# Fitting a minibinder to thioredoxin

A methionine, with its long, flexible, sulfur-bearing side chain, marks one end of the binding site on this thioredoxin from Bacillales. From there the site runs along a helix, mixing small nonpolar residues with charged ones, and extends onto neighbouring loops and a second helix.

Target sequence: MIEWTKEEFNDFLKSQSTGLAYFYTPLCGTCAMASKMLEVTEAVMPELKIAKIDLNYIPELALKFKVMSVPCLVFIKEGEVKEMIYAFRSVPYLLTKVREFFA

Starting 78-residue minibinder: QSASQKYIEEFKKMAEKYGAEDEFYELYDGDEEYDFDDPEDVLEFFLAFIFRILEKLSDEEFKEFIELIKKFRKEFLN

Modelled complex:
Amino acid sequence: MIEWTKEEFNDFLKSQSTGLAYFYTPLCGTCAMASKMLEVTEAVMPELKIAKIDLNYIPELALKFKVMSVPCLVFIKEGEVKEMIYAFRSVPYLLTKVREFFA
Amino acid sequence: QSASQKYIEEFKKMAEKYGAEDEFYELYDGDEEYDFDDPEDVLEFFLAFIFRILEKLSDEEFKEFIELIKKFRKEFLN
């Protein structure tokens, strides 16, 4: 996963791009496991790139997207949030969600 | 022995190295039926195994598993 700045993420939305964003904070106890699950997901799907965003640097995004907790995986199509998940469950589950989103 | 079974043996060796043999055999001998001649089933086995041990691995050990998954995918699944 590649760490994005606020400007990079805002440019992504403004350009009406499609992709995945992972919201986290360094003090999040469950984010270490979630990060590893997403690294495995990217390893299986080499064309998939997930943007990694530390909400401490962009707290206004938590309000804008109504992020209720971290970790949070956000599915964005043409600049629009389509789904947000908080329970990552398993890597096979994540792969199924990602495949369905890009189908 | 197929090339896919070669990677199963590589995962078994890593499980032994990191003290995760019990987790490997719980999955290998478990109720799930994997066709180790089918690369998709081998990948599903790898994913199930790493999920079971994810909390036990150091960052370095985790990177070793990630690289093995990437090598397998390039060879058999594109």

All structures and binding outcomes described here come from computation, and none has been measured.

The binder starts with two helices against the target. From helix 3, Leu43 and Leu47 meet target Val44, while Leu54 and Glu55 reach the methionine, Met33. From helix 4, Phe62, Ile66, Lys70 and Arg73 follow the target from Lys36 to Pro46. Each variant is built from, and compared with, the best design so far, and all mutations are in the binder.

## 1. Positions 43, 62 and 73

This variant changes leucine 43 to threonine, phenylalanine 62 to arginine and arginine 73 to isoleucine. Leu43 rests on target Val44, and Phe62 covers target Lys36, Glu39 and Val40. Arg73 lies against target Val44 and Pro46, hydrogen-bonding to the Val44 backbone.

The mutations are predicted to impair binding severely, and no reliable complex emerges. Replacing two nonpolar contacts with polar groups is a plausible cause.

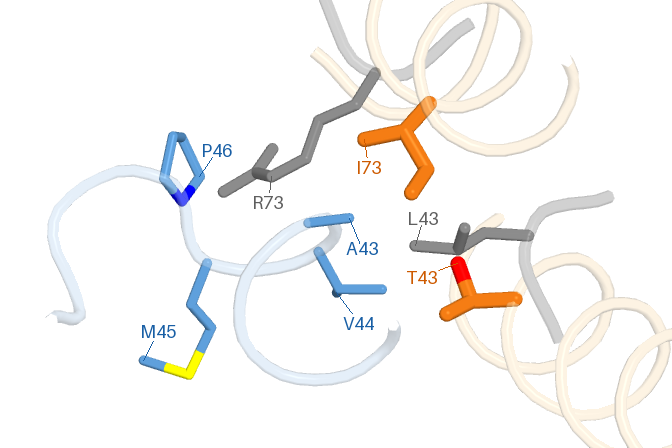
Arginine 73 to isoleucine and leucine 43 to threonine near target Val44 and Pro46, with old side chains gray, new ones orange and target residues blue. In every panel, a dashed line is a polar contact in that particular model; only those that persist from model to model count as bonds in the text.

## 2. Positions 51, 62 and 66

Phenylalanine 51 goes to tyrosine, phenylalanine 62 to methionine and isoleucine 66 to serine. Phe51, in helix 3, only grazes target Ser90. Phe62 and Ile66 share target Val40, and Ile66 also covers target Ala43.

Predicted binding is greatly impaired, with the binder's placement uncertain. Helix 4 may lose too much nonpolar surface, though Tyr51 could also contribute.

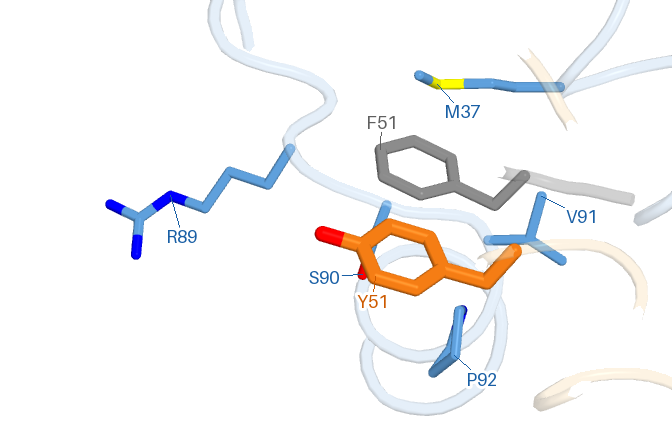
Phenylalanine 51 to tyrosine, with target Met37, Ser90 and Val91.

## 3. Positions 43, 50 and 59

The mutations are leucine 43 to alanine, isoleucine 50 to tyrosine and aspartate 59 to glutamate. Leu43 contacts target Val44, while Ile50 (helix 3) and Asp59 (helix 4) brush target Val40 and Lys36, respectively.

Binding is predicted to stay about the same, and the starting design stands. Tyr50 settles against target Val40, whereas Ala43 and Glu59 make no lasting contact. Gains and losses may cancel, or Leu43 may matter little.

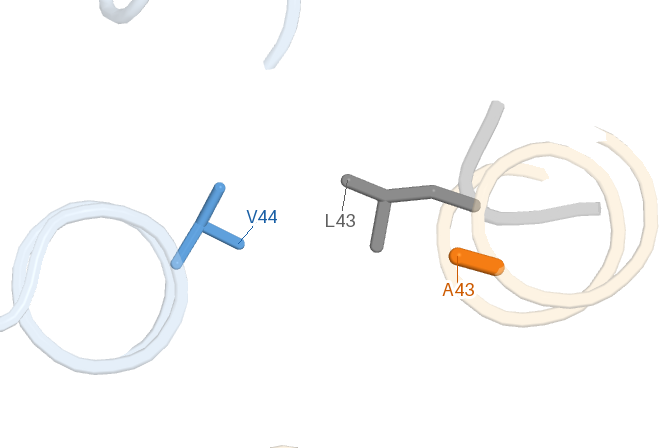
Leucine 43 to alanine, beside target Val44.

## 4. Positions 47, 54 and 66

Here leucine 47 changes to threonine, leucine 54 to isoleucine and isoleucine 66 to phenylalanine. Leu47 bridges target Val44 and Val91, Leu54 meets target Met33 and Lys36, and Ile66 covers target Val40 and Ala43.

The combination is predicted to impair binding sharply, leaving no trustworthy arrangement. Threonine and isoleucine both branch next to the backbone, so they may fit helix 3 less well than the leucines.

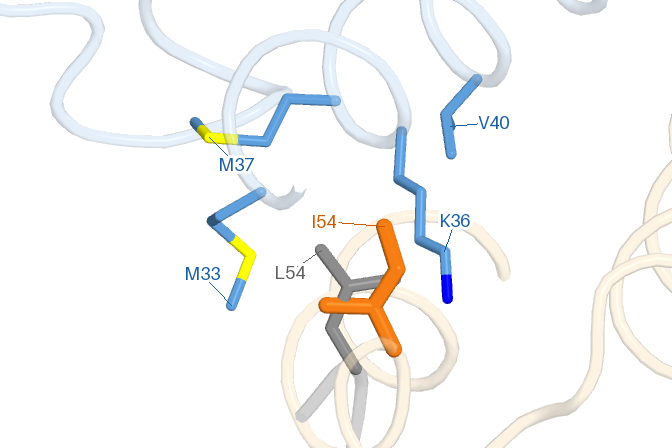
Leucine 54 to isoleucine, with target Met33, Lys36 and Met37.

## 5. Positions 51, 57 and 66

This variant takes phenylalanine 51 to arginine, leucine 57 to tyrosine and isoleucine 66 to tyrosine. Phe51 skims target Ser90, the loop residue Leu57 skims target Lys36, and Ile66 sits on target Val40 and Ala43.

Modelled binding is heavily impaired. Without a dependable complex, crowding by the tyrosines or a poorly accommodated arginine remains a guess.

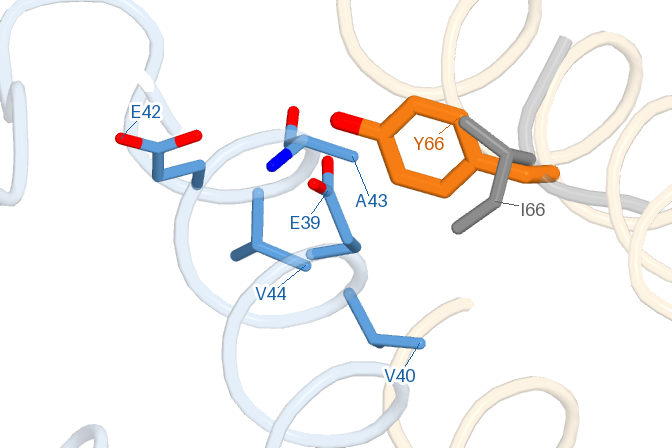
Isoleucine 66 to tyrosine, overlaid on the earlier design's pose, with target Glu39, Val40 and Ala43.

## 6. Position 51

A single mutation changes phenylalanine 51 to glutamine. The old ring makes only glancing contact with target Ser90.

This is predicted to improve binding greatly, and the variant becomes the best design so far. Gln51 lies against target Ser90 and hydrogen-bonds to the backbone of target Val91. Where a loop enters a helix, as here, backbone groups often lack partners. Glutamine's amide can supply one and a phenyl ring cannot, which probably explains the gain.

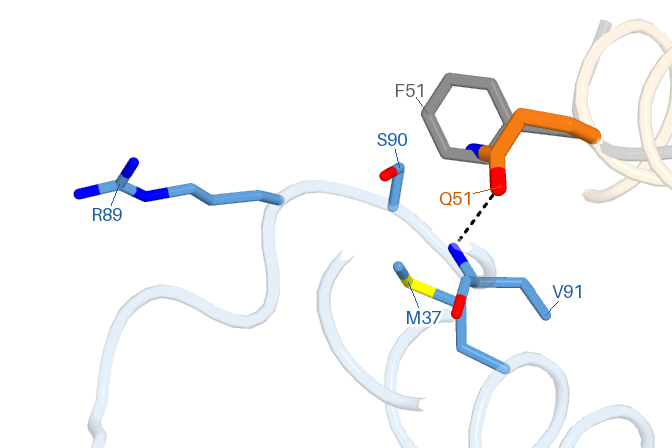
Phenylalanine 51 to glutamine, with target Ser90 and Val91.

## 7. Positions 51, 54 and 55

Glutamine 51 goes to valine, leucine 54 to tryptophan and glutamate 55 to valine. Gln51 bonds to target Val91, Leu54 now touches target Met33, Lys36 and Met37, and Glu55 leans on Met33.

Together they are predicted to impair binding strongly. Trp54 spreads farther, reaching target Val40 and Val91, but Val51 touches Val91 without a hydrogen bond and Val55 hardly reaches Met33. Broader nonpolar contact apparently fails to replace what is lost.

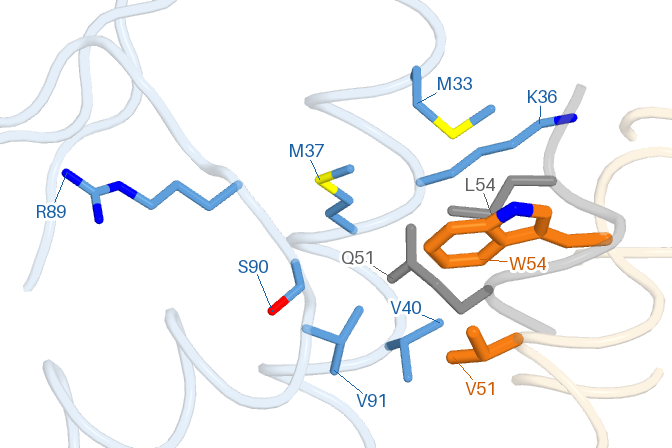
Leucine 54 to tryptophan and glutamine 51 to valine, with target Met33, Met37, Val40 and Val91.

## 8. Positions 59, 66 and 73

The mutations are aspartate 59 to asparagine, isoleucine 66 to tryptophan and arginine 73 to lysine. Asp59 grazes target Lys36, and Ile66 covers target Val40 and Ala43. Arg73, still against target Val44 and Pro46, now bonds to the Ala43 backbone.

Predicted binding is badly impaired, and the binder finds no convincing placement. Tryptophan may be too bulky here, although its effect is not isolated.

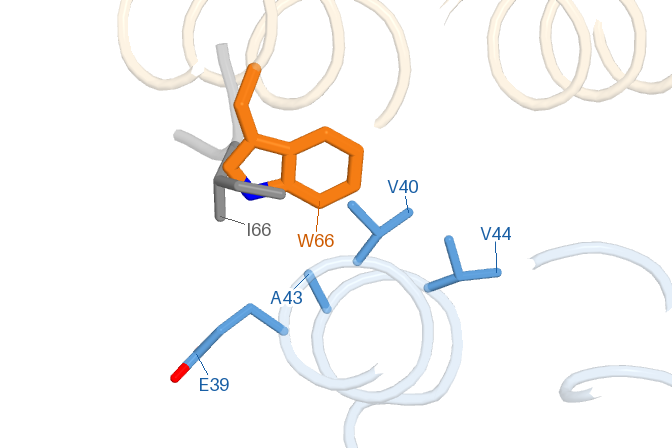
Isoleucine 66 to tryptophan, with target Glu39, Val40 and Ala43.

## 9. Position 54

Only leucine 54 changes, to lysine. The leucine nestles among target Met33, Lys36 and Met37, and its backbone hydrogen-bonds to Lys36.

This mutation alone is predicted to impair binding severely, with no reliable complex. It probably puts a charge between two nonpolar methionines and beside another positive side chain.

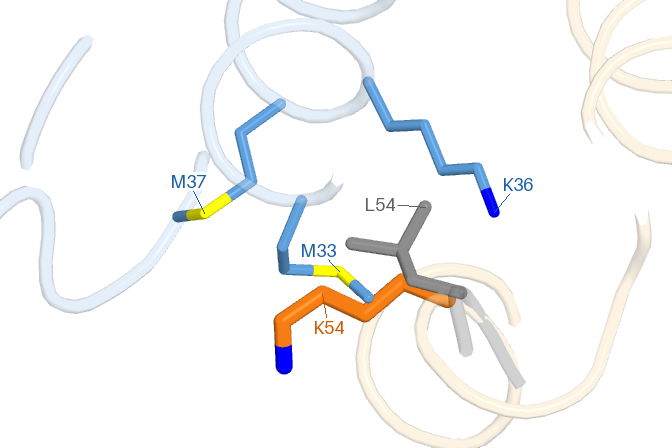
Leucine 54 to lysine, with target Met33, Lys36 and Met37.

## 10. Positions 42, 51 and 55

Valine 42 changes to alanine, glutamine 51 to phenylalanine and glutamate 55 to serine. Val42, in helix 3, has no stable target contact, Gln51 bonds to target Val91, and Glu55 touches target Met33.

The variant is predicted to impair binding greatly. Phe51 contacts target Met37 and Ser90 but loses the hydrogen bond, and Ser55 scarcely reaches Met33. Given variant 6, losing glutamine is the likeliest cause.

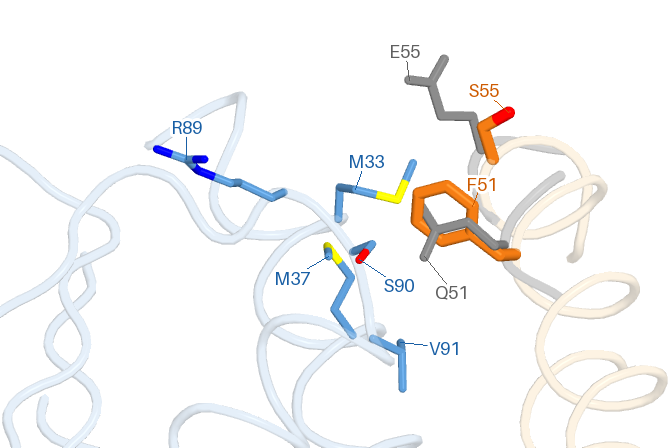
Glutamine 51 to phenylalanine and glutamate 55 to serine, with target Met33, Met37 and Ser90.

## 11. Positions 47, 51 and 66

This variant takes leucine 47 to glutamate, glutamine 51 to arginine and isoleucine 66 to histidine. Leu47 lightly touches target Val40, Val44, Val91 and Leu95. Gln51 meets target Ser90 and Val91, and Ile66 meets target Val40 and Ala43.

Computed binding is strongly impaired, and the new contacts cannot be assigned. A carboxylate in such nonpolar surroundings is probably costly, as is giving up Gln51.

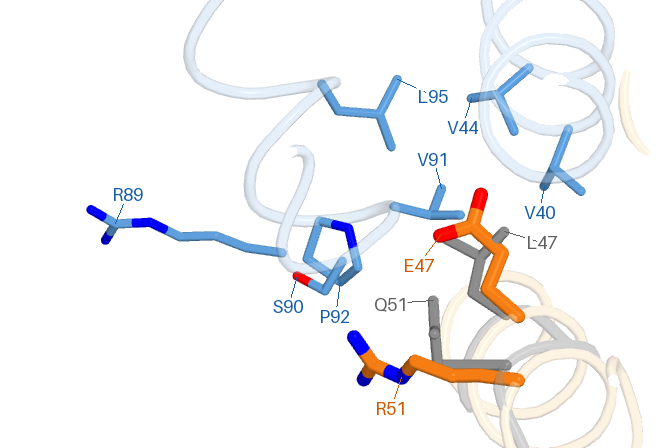
Glutamine 51 to arginine and leucine 47 to glutamate, overlaid on the earlier design's pose, with target Val44, Ser90, Val91 and Leu95.

## 12. Positions 66, 70 and 73

Isoleucine 66 goes to phenylalanine, lysine 70 to tryptophan and arginine 73 to isoleucine. All three old residues engage target Ala43, with Arg73 bonding to its backbone.

Predicted binding is essentially unchanged, so the mutations are not kept. Phe66 covers target Glu39, Val40 and Ala43, Trp70 grazes Ala43, and Ile73 rests on Ala43 and Val44. Phenylalanine can therefore fit position 66 in this setting, which points suspicion in variant 4 toward helix 3. The Arg73 hydrogen bond also appears dispensable.

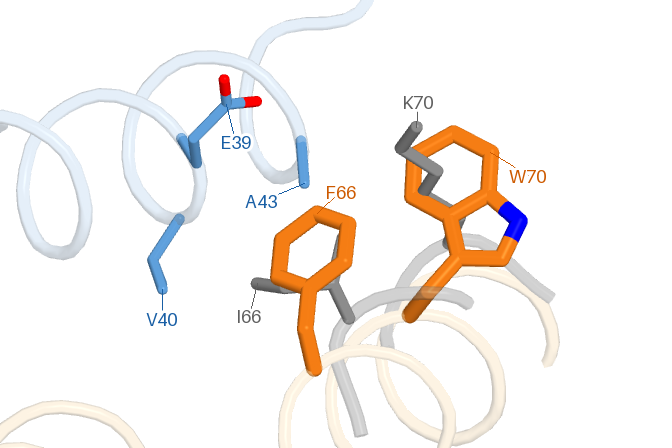
Isoleucine 66 to phenylalanine and lysine 70 to tryptophan, with target Glu39, Val40 and Ala43.

## 13. Positions 43, 51 and 66

The mutations are leucine 43 to valine, glutamine 51 to tryptophan and isoleucine 66 to histidine. Leu43 touches target Val44, Gln51 bonds to target Val91, and Ile66 covers target Val40 and Ala43.

They are predicted to impair binding sharply, leaving the complex poorly defined. Tryptophan probably cannot reproduce glutamine's bond, and histidine may be too polar for its patch.

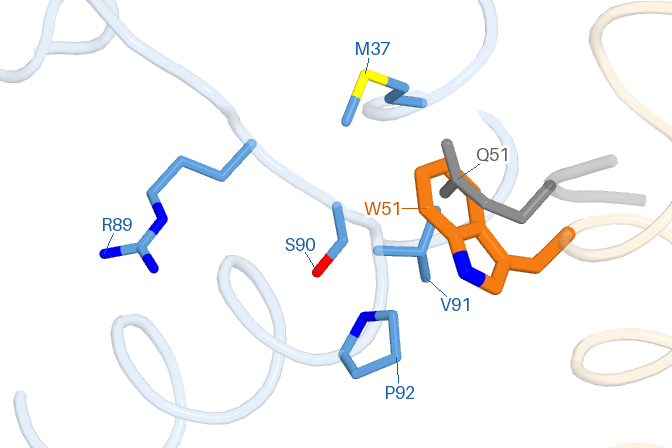
Glutamine 51 to tryptophan, with target Met37, Ser90 and Val91.

## 14. Positions 15, 63 and 73

Alanine 15 changes to glycine, lysine 63 to glutamine and arginine 73 to glutamine. Ala15 (helix 1) and Lys63 (helix 4) make no consistent target contact, while Arg73 engages target Ala43, Val44 and Pro46.

The set is predicted to improve binding, and all three mutations carry forward. Gln63 hydrogen-bonds to target Glu39, and Gln73 stays against Val44 and Pro46 without the backbone bond. The new hydrogen bond is a tempting explanation, but this variant cannot separate the three effects.

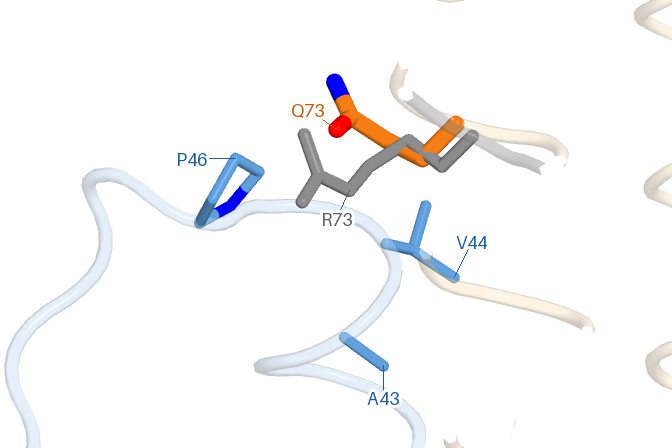
Arginine 73 to glutamine, with target Ala43, Val44 and Pro46.

## 15. Positions 54, 63 and 70

Leucine 54 goes to arginine, glutamine 63 to lysine and lysine 70 to isoleucine. Leu54 contacts target Met33 and Lys36, Gln63 bonds to target Glu39, and Lys70 lies on target Ala43.

Modelled binding is severely impaired, with no credible placement. As in variant 9, positive charge at position 54 is the leading suspect.

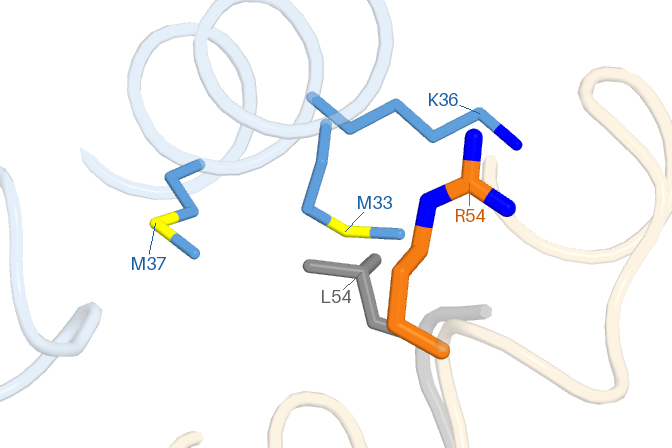
Leucine 54 to arginine, overlaid on the earlier design's pose, with target Met33, Lys36 and Met37.

## 16. Position 63

The sole mutation is glutamine 63 to lysine. The glutamine hydrogen-bonds to target Glu39.

Binding is predicted to remain much the same, and Gln63 stays. Lys63 makes no lasting contact, despite its opposite charge to Glu39. The bond thus seems to add little, suggesting that the other mutations account for the outcomes of variants 14 and 15.

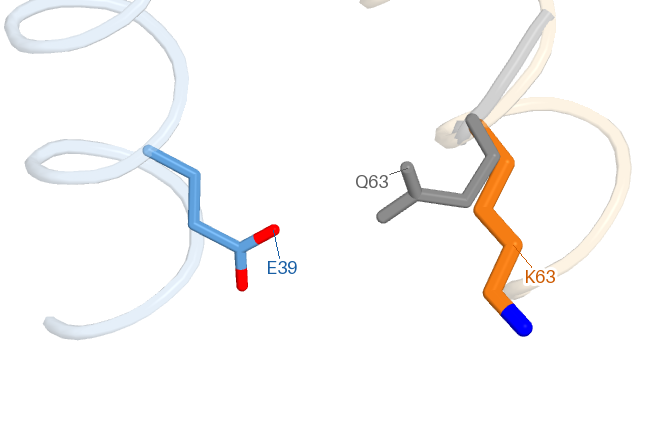
Glutamine 63 to lysine, beside target Glu39.

## 17. Positions 42, 61 and 64

This variant takes valine 42 to threonine in helix 3, and glutamate 61 to glutamine and glutamate 64 to lysine in helix 4. None of the old residues steadily touches the target.

The mutations are predicted to improve binding and join the best design so far. The new residues also stay clear of the target, so contacts do not explain the gain. Reduced negative charge on this acidic binder might help indirectly.

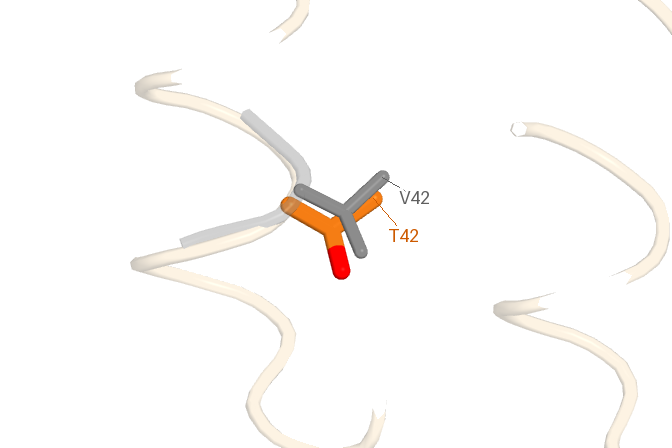
Valine 42 to threonine, with no target residue close enough to draw.

## 18. Positions 22, 65 and 66

Aspartate 22 changes to glutamate, phenylalanine 65 to alanine and isoleucine 66 to leucine. Asp22 (helix 2) and Phe65 (helix 4) have no stable target contact, while Ile66 covers target Glu39, Val40 and Ala43.

Predicted binding is greatly impaired. Leu66 keeps Glu39 and Val40 but loses Ala43, and a salt bridge from binder Glu40 to target Arg99 disappears. Binder Leu47 trades target Pro92 for Val44. Leucine's different shape, or a loss of internal support from Phe65, may shift the helices.

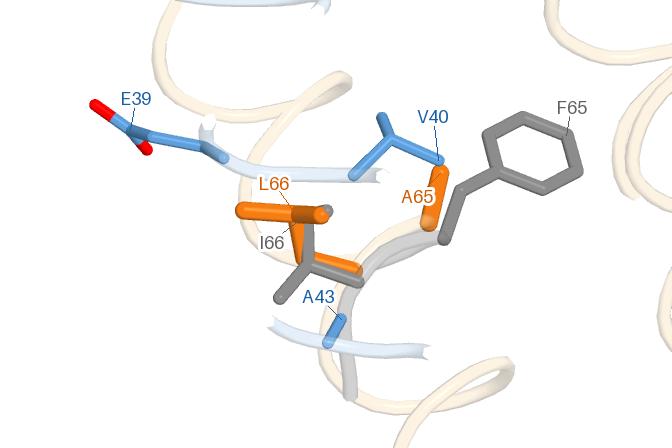
Isoleucine 66 to leucine and phenylalanine 65 to alanine, with target Glu39, Val40 and Ala43.

## The resulting design

The best design overall is variant 17, whose accumulated mutations are predicted to improve binding greatly over the start. It carries Gly15, Thr42, Gln51, Gln61, Gln63, Lys64 and Gln73, and its interface is modelled with confidence.

Final sequence: QSASQKYIEEFKKMGEKYGAEDEFYELYDGDEEYDFDDPEDTLEFFLAFIQRILEKLSDEQFQKFIELIKKFQKEFLN

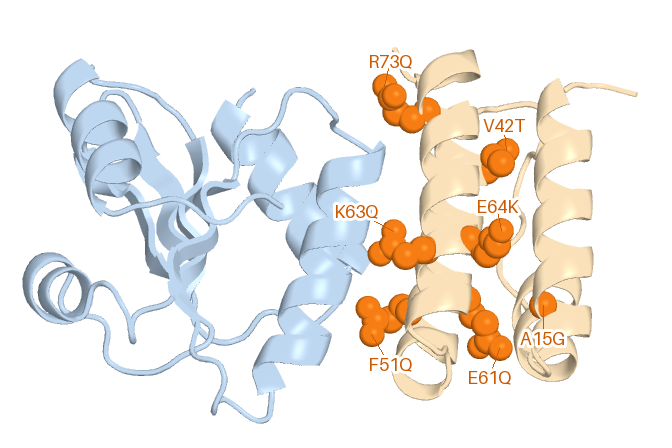
The whole final complex, with the target pale blue, the binder pale orange and side chains that differ from the start as orange spheres.

## What this target wants

The predictions most clearly favor glutamine at binder position 51, bonding to the backbone of target Val91, and leucine at 54, against target Met33 and Lys36. Single mutations support both choices.

Combined mutations suggest keeping a nonpolar core: Leu47 against target Val91, Pro92 and Leu95, with Phe62 and Ile66 over target Val40. Phenylalanine is tolerated at 66 in one setting. Around this core, the final model pairs binder Glu40 with target Arg99 and binder Asp59 with target Lys36, though neither salt bridge is tested alone. Binder positions 43, 63, 70 and 73 appear more forgiving.

The predictions disfavor positive charge at 54 and replacing the glutamine at 51. Less directly, they argue against polar residues at 47 and 66, giving up the ring at 62, and adding tryptophan to the centre of the interface merely to touch more of the target.